Client: A tryptophan stands in a strand at the center of this site, flanked by other aromatic residues, and I want to know what a binder should set against it. The target is a neoverrucotoxin subunit alpha-like protein from Embiotocidae, possibly just one domain of it.
Target sequence: MKCVTYIRRGETIHLTCFASGRGQTARQRPPLDPNTANNHVLLSDDNKKVTYGEDQGYPDNPARFGKHPQVLCREGLSGQHYWEVERSDLYVEHLGVAVAYKGIDRKQDSKVSAFGNNDLSWYHGLWSFPKEDGTGYNTGLSAWHENKMTSLCYVGWKRVGVYLNWPAGTLSFYQVCSDTLTHLYTFRNRFSEPLYPAFWLAKPGNYVTLCPVE
The binder is a 93-residue minibinder, and it serves as the current lead until something beats it.
Starting binder: MDIKKLLKRLARYLYEIMDFDGEPDEEFKKNKKVFFEASYKFFFQILINGEFDEDDLEELKEAYERMKKQRDRFPAKFDDFFEQFDELIELLE

Backbone model:
């Protein structure tokens, strides 16, 4: 059984109804912070595109993710924000979108630095496996927080919308198809700090792009 | 046997397990979902993060035991899956 709720893309009425009467949702294209990028994470398009690639040999610094191919956006968000992310069409072993508190661990080879695997981050991602019969890939969607995983009943997305309502304590994900938003999952939490949009990639050649503001 | 190679083979079956309804009832559906999520998390931890903890392993074992009790609900094409999953559990003990 598939659970589908359709919300027309770009209509304030749909998002405002979820956000309350005085809420204002800002469409965002937040730049990525090069100082946080793991050595396998390449930034391009004015820090709006993330590609998994060869070790870049970036200078080490306290803010850089040292283990996982992860990167944060430059600005932490509070208030009501919406952004869209588009992924490559290529086979995807693993990639996803996240938000994290600034204090997430950057260096340890453990769950404390992996998005969604700890209490400082929330993660929504895809993970693909070859089909048994060789006719393509099975792709699963999941949502993670505190190392708790929820499988989602929808097929993968090429473009995902992320809605942060920081005052209301919700973080929602939508599959974007033309002018239609399909709700995928909502985290409900009391947020205590600004949340930084973020990405996690694990397959050479895969990329994600922060979509232009329309 | 290389555990990562075994996990990759088992992961190919996970979605086929979820797609199989057989003669569904609510307990069978619940056991499949719990098993899928525990397996997905455990495989992800090893294949992507390179580690797991004992709580994740215990969750997997409990979910697998419930699925294994319903093994006769599955057609023979899944026999290889259950045999290989048994092998995984033995390797981790």
């Amino acid at each position: 059984m598939k659970c589908v709720t359709y919300i027309r893309r770009g209509e304030t009425i749909h998002l405002t109804c979820f956000a309350s009467g005085r809420g204002q949702t800002a469409r965002q294209r937040p730049p990525l912070d090069p100082n946080t990028a793991n050595n396998h994470v390449l930034l391009s398009d004015d820090n709006k595109k993330v590609t998994y690639g060869e070790d870049q040999g970036y200078p080490d610094n306290p803010a850089r993710f040292g283990k996982h191919p992860q990167v944060l956006c430059r600005e932490g968000l509070s208030g009501q924000h919406y952004w869209e992310v588009e992924r490559s069409d290529l086979y995807v072993e693993h990639l996803g979108v996240a938000v994290a508190y600034k204090g997430i661990d950057r260096k340890q080879d453990s769950k404390v630095s992996a998005f969604g695997n700890n209490d400082l981050s929330w993660y929504h991602g895809l993970w693909s496996f070859p089909k048994e019969d060789g006719t393509g890939y099975n792709t699963g969607l999941s949502a993670w927080h505190e190392n708790k995983m929820t499988s989602l009943c929808y097929v993968g997305w090429k473009r995902v919308g992320v809605y942060l309502n920081w005052p209301a304590g919700t973080l929602s994900f939508y599959q974007v198809c033309s002018d239609t938003l399909t709700h995928l999952y909502t985290f409900r939490n009391r947020f205590s700090e600004p949340l930084y949009p973020a990405f996690w990639l694990a397959k050479p050649g895969n990329y994600v792009t922060l979509c232009p503001v329309e | 046997m290389d555990i990562k190679k075994l996990l990759k083979r088992l992961a190919r079956y996970l979605y086929e397990i979820m797609d199989f309804d057989g003669e569904p009832d609510e307990e069978f559906k619940k056991n499949k979902k719990v098993f899928f999520e525990a397996s997905y998390k455990f495989f992800f931890q090893i294949l992507i993060n390179g580690e797991f903890d004992e709580d994740d392993l215990e969750e997997l074992k409990e979910a697998y035991e419930r699925m294994k009790k319903q093994r006769d609900r599955f057609p023979a094409k899944f026999d290889d899956f259950f045999e290989q999953f048994d092998e995984l559990i033995e390797l981790l003990e």

Consultant: That tryptophan is Trp127 of the target. Binder helix 2 lies across it, with Tyr40, Phe43, Phe44, Leu47 and Ile48 all touching it, while helix 1 covers the neighboring Phe129. At the edges, binder Lys33 and Glu37 hydrogen-bond to target Ser151, and binder Asp53 and Asp56 form salt bridges with target Lys111. Every structure and every verdict here is a computed estimate of interface quality; no experiment stands behind any of them.

Client: The first step is Phe36Met + Tyr40Ile, both in helix 2. Phe36 packs against target Ser151, and Tyr40 covers Trp127, Ser142, Trp144 and Met149. Is this variant worse at binding than the current lead?

Consultant: Yes, worse, by prediction, so the starting design stays the lead. Met36 finds no steady partner and Ile40 keeps only Met149. Binder Phe43 also leaves Trp127, and Lys33 loses its hydrogen bond to Ser151. The likely reason is thinner nonpolar cover over the target's aromatic residues, though the two mutations can't be separated.

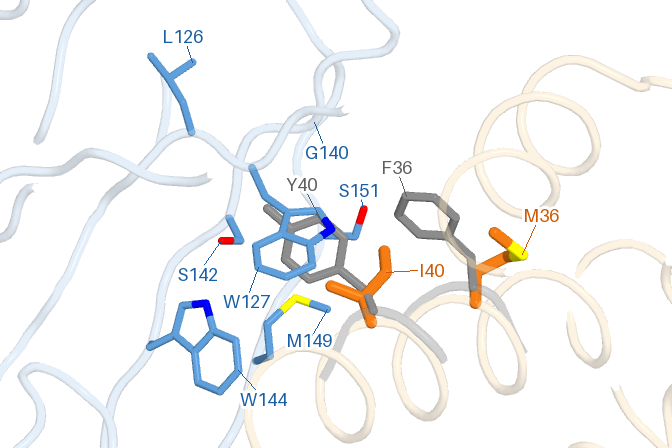
Phe36Met and Tyr40Ile, with the old side chains in gray, the new ones in orange and target residues including Trp127, Trp144, Met149 and Ser151 in blue. The close-ups each come from a single predicted structure, whose polar contacts are dashed; the text counts only contacts that most of the models share.

Client: Next is Tyr40Leu + Lys41Arg. Tyr40 has the contacts just described; its neighbor Lys41 packs on Trp144 and Asn147 and hydrogen-bonds to the backbone of Asn147. What happens to binding of the target?

Consultant: Binding probably deteriorates, and by a large margin; the lead is unchanged. Leu40 holds only Met149. Arg41 keeps its packing but not the hydrogen bond. Binder Phe43 and Leu47 both come off Trp127, and Tyr15 loses its hydrogen bond to the backbone of Gly140. Lost contact around Trp127 may again be the cause.

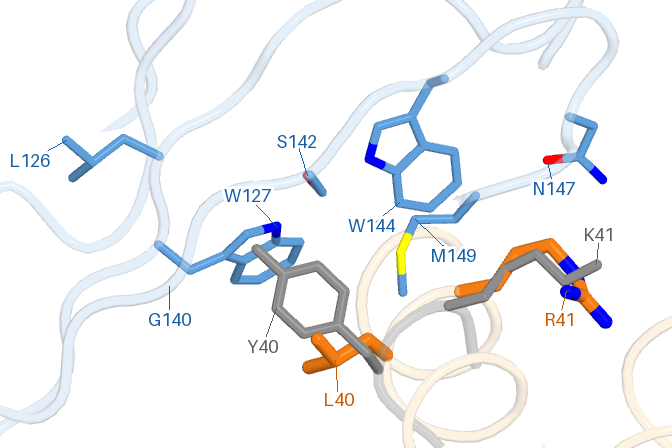
Tyr40Leu and Lys41Arg beside target residues Trp127, Trp144, Asn147 and Met149.

Client: I need a binder at least as good as the current lead. The step is Tyr13Leu + Lys41Leu. Tyr13, in helix 1, packs on target Glu132, and Lys41 is as before. Does it clear that bar?

Consultant: Yes, it is predicted to match the lead, about level, so nothing is carried forward. Leu13 has no steady contact. Leu41 gives up the hydrogen bond to Asn147 but still packs on Trp144 and Asn147, and that retained nonpolar contact may offset the loss.

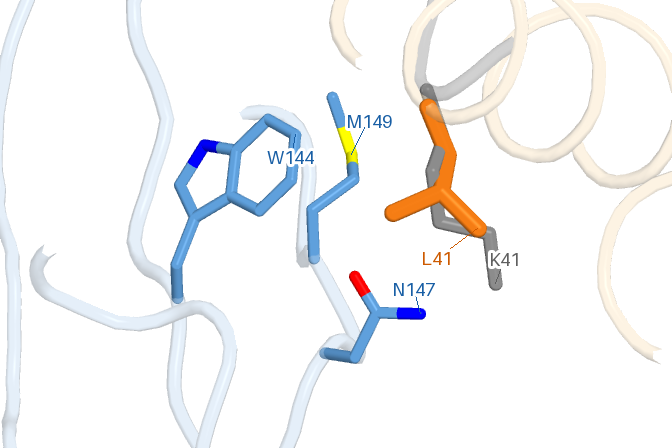
Lys41Leu beside target residues Trp144, Asn147 and Met149.

Client: Tell me what Glu16Tyr + Ile48His does to affinity for the target. Glu16, in helix 1, only grazes Glu132; Ile48, in helix 2, packs on His94, Trp127 and Trp200.

Consultant: It lowers it, according to the model, and the lead stands. Tyr16 gains a hydrogen bond to the backbone of Glu132. His48 packs on Glu93 and His94, and its own backbone hydrogen-bonds to His68, but both tryptophans are lost. A polar ring probably suits that greasy patch less well than isoleucine.

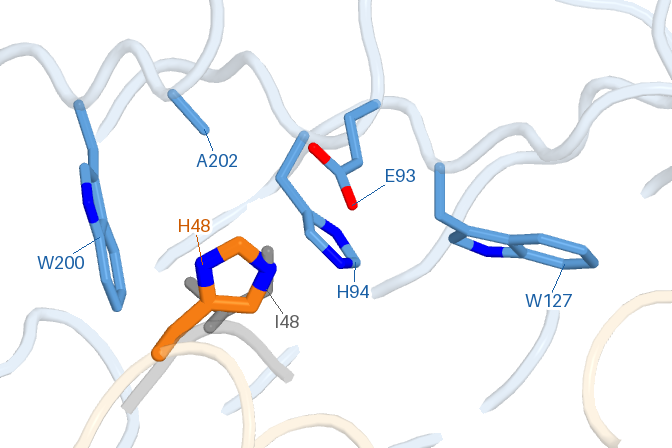
Ile48His beside target residues Glu93, His94, Trp127 and Trp200.

Client: Now Tyr40Phe + Phe44Met. Tyr40 is familiar; Phe44, one turn further along helix 2, packs on His94, Trp127, Trp144 and Trp200. Is this variant worse at binding than the current lead?

Consultant: Yes, far worse, by prediction, and it is dropped. The model doesn't place either new side chain reliably, so there are no contacts to explain the fall, and the two mutations share the blame.

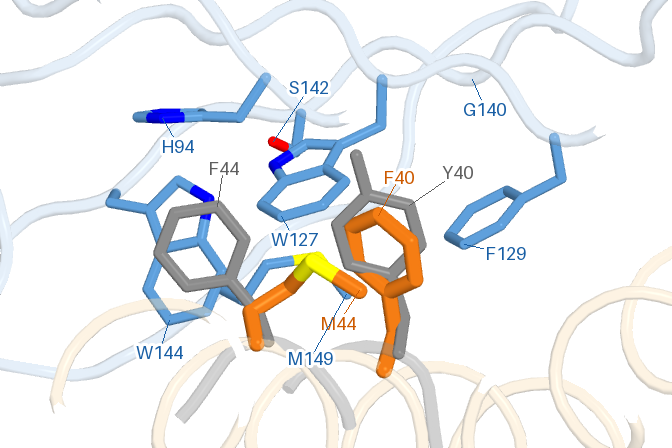
Tyr40Phe and Phe44Met beside target residues His94, Trp127, Trp144 and Met149.

Client: The next step is Lys41Tyr + Asn49Trp. Lys41 is at Trp144 and Asn147; Asn49, near the end of helix 2, packs on His68 and Trp200 and hydrogen-bonds to Asn117. What happens to binding?

Consultant: Binding probably deteriorates, so the lead holds. On paper both residues gain: Tyr41 adds Met149 and a second hydrogen bond to Asn147, and Trp49 spreads over Ser110, Lys111, Ala114 and Asn117 as well. Yet Lys33 and Glu37 lose hydrogen bonds to Ser151, and Gln45 swaps Asn147 for Lys111. Those lost polar contacts may outweigh the added surface.

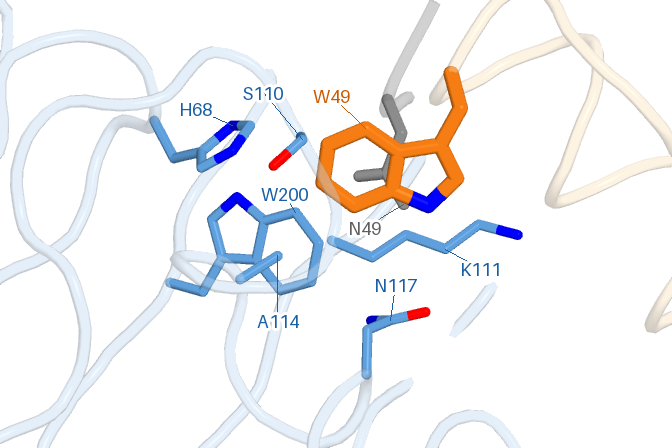
Asn49Trp beside target residues His68, Lys111, Asn117 and Trp200.

Client: I still need a binder at least as good as the current lead. The candidate is Glu16Tyr + Gln45Tyr, where Gln45 in helix 2 hydrogen-bonds to Asn117 and Asn147. Does it clear that bar?

Consultant: No, it is predicted to fall far short, and the lead remains. Neither tyrosine has a trustworthy position in the model. Losing glutamine's hydrogen bonds to the two asparagines could contribute, but that is only a guess.

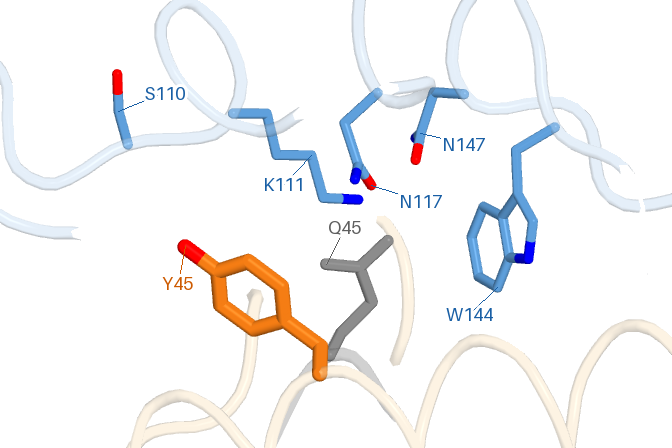
Gln45Tyr beside target residues Lys111, Asn117, Trp144 and Asn147.

Client: Tell me what Phe44His + Ile48Glu does to affinity. Both old residues sit on His94, Trp127 and Trp200, and Phe44 also touches Trp144.

Consultant: It lowers it, the predictions say, and neither mutation is kept. His44 retains Trp144 and Trp200; Glu48 packs on His94 and Trp200 and hydrogen-bonds to His94. Both lose Trp127. A probable reason is that polar and charged groups make poor neighbors for a nonpolar aromatic surface.

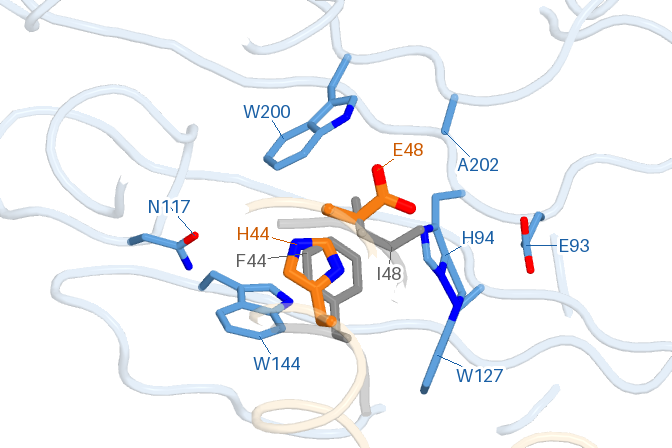
Phe44His and Ile48Glu beside target residues His94, Trp127, Trp144 and Trp200.

Client: Then Lys41Ile + Ile48Phe, with the old contacts as already given for both positions. Is it worse at binding than the current lead?

Consultant: Yes, it is predicted to be worse, and the lead is unchanged. Ile41 shifts from Asn147 to Met149. Phe48 keeps His94 and Trp127, trades Trp200 for Ala202 and adds Glu93. Binder Lys8 even gains a salt bridge with Glu93. But Lys33 and Glu37 lose hydrogen bonds to Ser151, which may be what costs it.

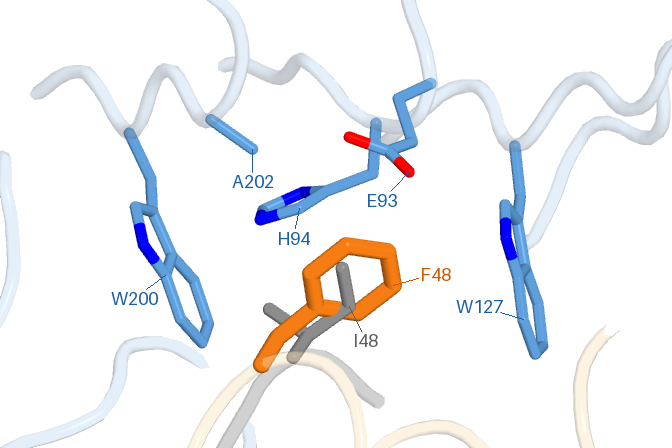
Ile48Phe beside target residues Glu93, His94, Trp127 and Ala202.

Client: Tyr15Asn + Asn49Phe comes next. Tyr15, in helix 1, packs on Phe129, Asn138, Thr139 and Gly140 and hydrogen-bonds to the backbone of Gly140; Asn49 is at His68, Trp200 and Asn117. What happens to binding?

Consultant: Binding probably deteriorates, and the lead stays put. Asn15 touches only Asn138, while Phe49 gains Ser110, Lys111 and Ala114 but leaves Trp200. The Ser151 hydrogen bonds from Lys33 and Glu37 go too. The small, polar Asn15 probably can't replace tyrosine's broad contact.

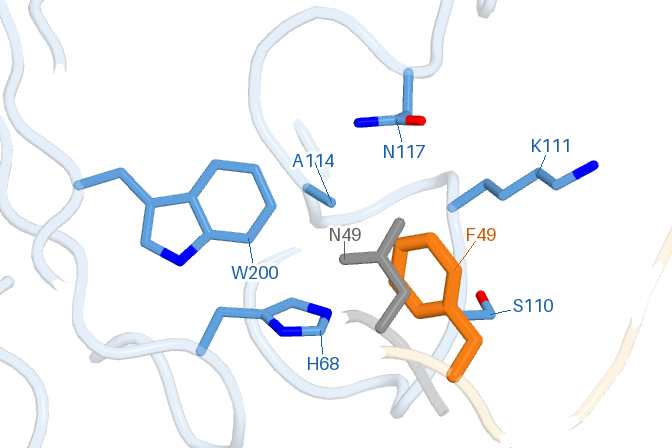
Asn49Phe beside target residues His68, Lys111, Ala114 and Asn117.

Client: Does Lys8Glu + Ala11Met at least equal the current lead? Both are in helix 1; Lys8 has no steady contact, and Ala11 packs on Phe129.

Consultant: Yes, and it is predicted to surpass it, so both mutations carry forward in a new lead. Met11 reaches Trp127 as well as Phe129, and Glu8 now packs on Phe129. The longer nonpolar side chain at 11 plausibly helps, but the pair was never split.

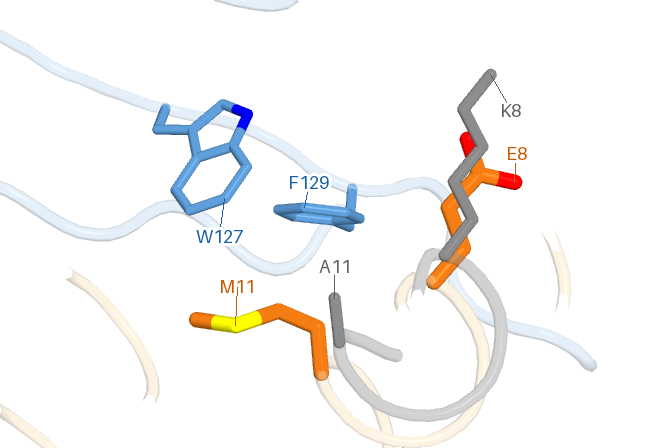
Lys8Glu and Ala11Met beside target residues Trp127 and Phe129.

Client: On that new lead, tell me what Glu16Asp + Tyr40Met does to affinity. Glu16 now has no steady contact; Tyr40 packs on Trp127, Ser142, Trp144 and Met149 and hydrogen-bonds to the backbone of Gly140.

Consultant: It raises it, by prediction, and both mutations join the lead. Asp16 still touches nothing steadily. Met40 keeps Trp127 and Met149 but gives up the rest, while binder Arg12 gains Phe129 and Lys41 gains Met149. A flexible, nonpolar side chain may suit Trp127 and Met149, though the contact changes alone don't settle it.

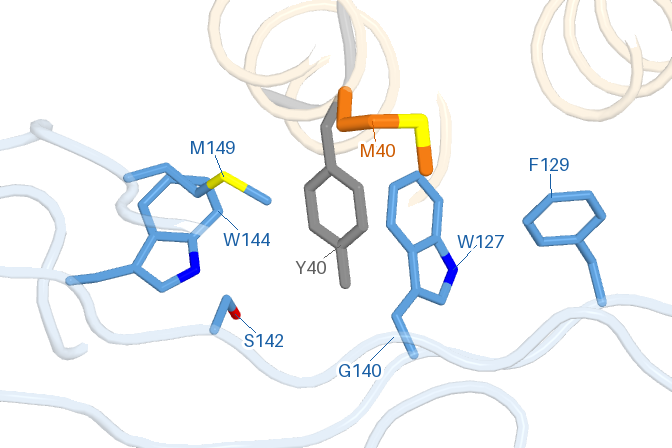
Tyr40Met beside target residues Trp127, Gly140, Trp144 and Met149.

Client: Next, Met18Phe + Asn49Phe. Met18, in helix 1, has no steady contact, and Asn49 now packs only on His68. Is this worse at binding than the current lead?

Consultant: Yes, far worse, the model expects, so the lead is kept. Phe18 just brushes Ser151. Phe49 again spreads over Ser110, Lys111, Ala114 and Asn117, but Arg12 leaves Lys131, and Lys41 loses Met149 and its hydrogen bond to Asn147. Those losses may matter more than the gain.

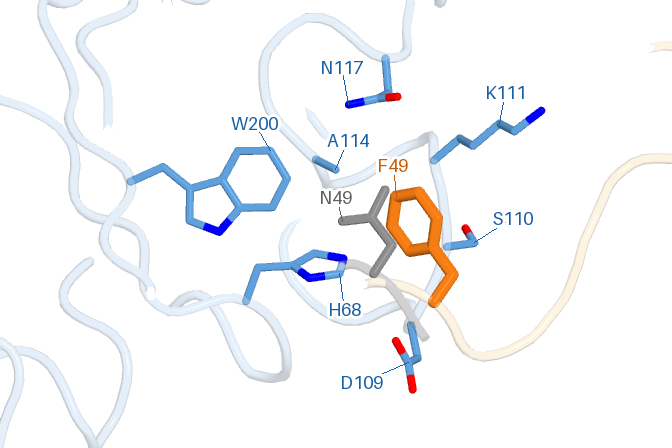
Asn49Phe beside target residues His68, Ser110, Lys111 and Asn117.

Client: What about Glu8Gly + Lys33Gly? Glu8 makes slight contact with Phe129; Lys33, in helix 2, hydrogen-bonds to both the side chain and the backbone of Ser151. What happens to binding?

Consultant: Binding probably deteriorates sharply, and the lead survives. The model is unsure where either glycine sits. Still, glycine has no side chain to reach Ser151, which is a plausible part of the cost.

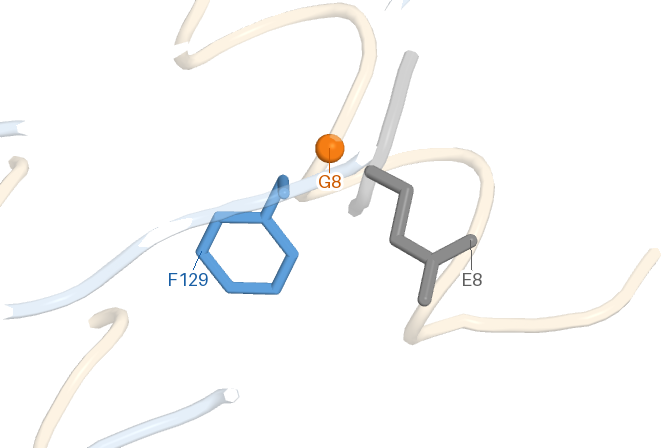
Glu8Gly beside target residue Phe129.

Client: And Lys33Tyr + Lys41Met? Lys33 holds Ser151; Lys41 packs on Trp144, Asn147 and Met149 and hydrogen-bonds to the backbone of Asn147. Does it clear the current lead's bar?

Consultant: No, it is predicted to fall far short. Neither new side chain is placed with confidence, so the contacts give no explanation. Losing both positive charges is one possibility.

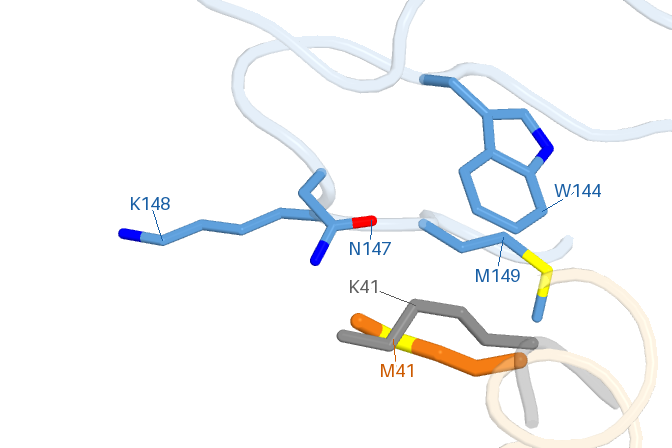
Lys41Met beside target residues Trp144, Asn147 and Met149.

Client: That was the last step. Where does the lead end up?

Consultant: The overall best is the starting design plus Lys8Glu, Ala11Met, Glu16Asp and Tyr40Met, predicted to bind far better than the start.
Final binder: MDIKKLLERLMRYLYDIMDFDGEPDEEFKKNKKVFFEASMKFFFQILINGEFDEDDLEELKEAYERMKKQRDRFPAKFDDFFEQFDELIELLE

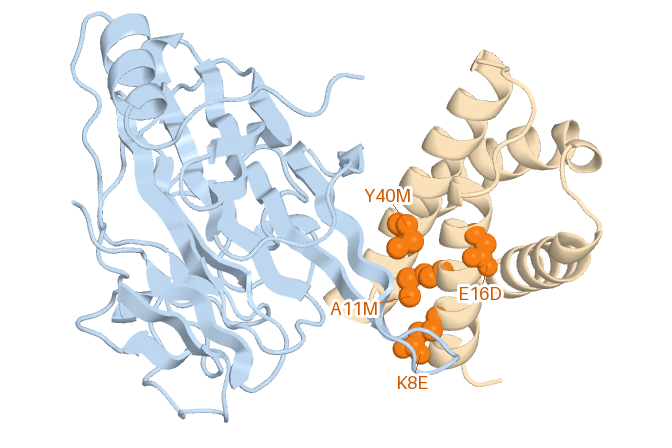
The whole final complex, with the target in pale blue, the binder in pale orange and the side chains that differ from the start as orange spheres.

Client: So what does this target want from a binder?

Consultant: The predictions favor a nonpolar helix face over Trp127 and its neighbors. Keep Phe44 and Ile48: every replacement tried there loses, always alongside another mutation. At 40, methionine is favored, while isoleucine, leucine and phenylalanine sit in losing pairs. Methionine at 11 looks useful against Trp127 and Phe129, with Glu8 sharing the credit.

Around that core, keep polar side chains that can hydrogen-bond: Lys33 and Glu37 at Ser151, Tyr15 at Gly140, and Gln45 at Asn117 and Asn147. Asp53 and Asp56 supply negative charge to Lys111, though neither was tested. Position 41 is less clear: leucine holds level in one pair, but other replacements sit in losing ones, so lysine is the safer choice.

Avoid large aromatics at 49, which add contacts yet lose in every pair tried, and avoid polar or charged groups at 48. More contact isn't automatically better here.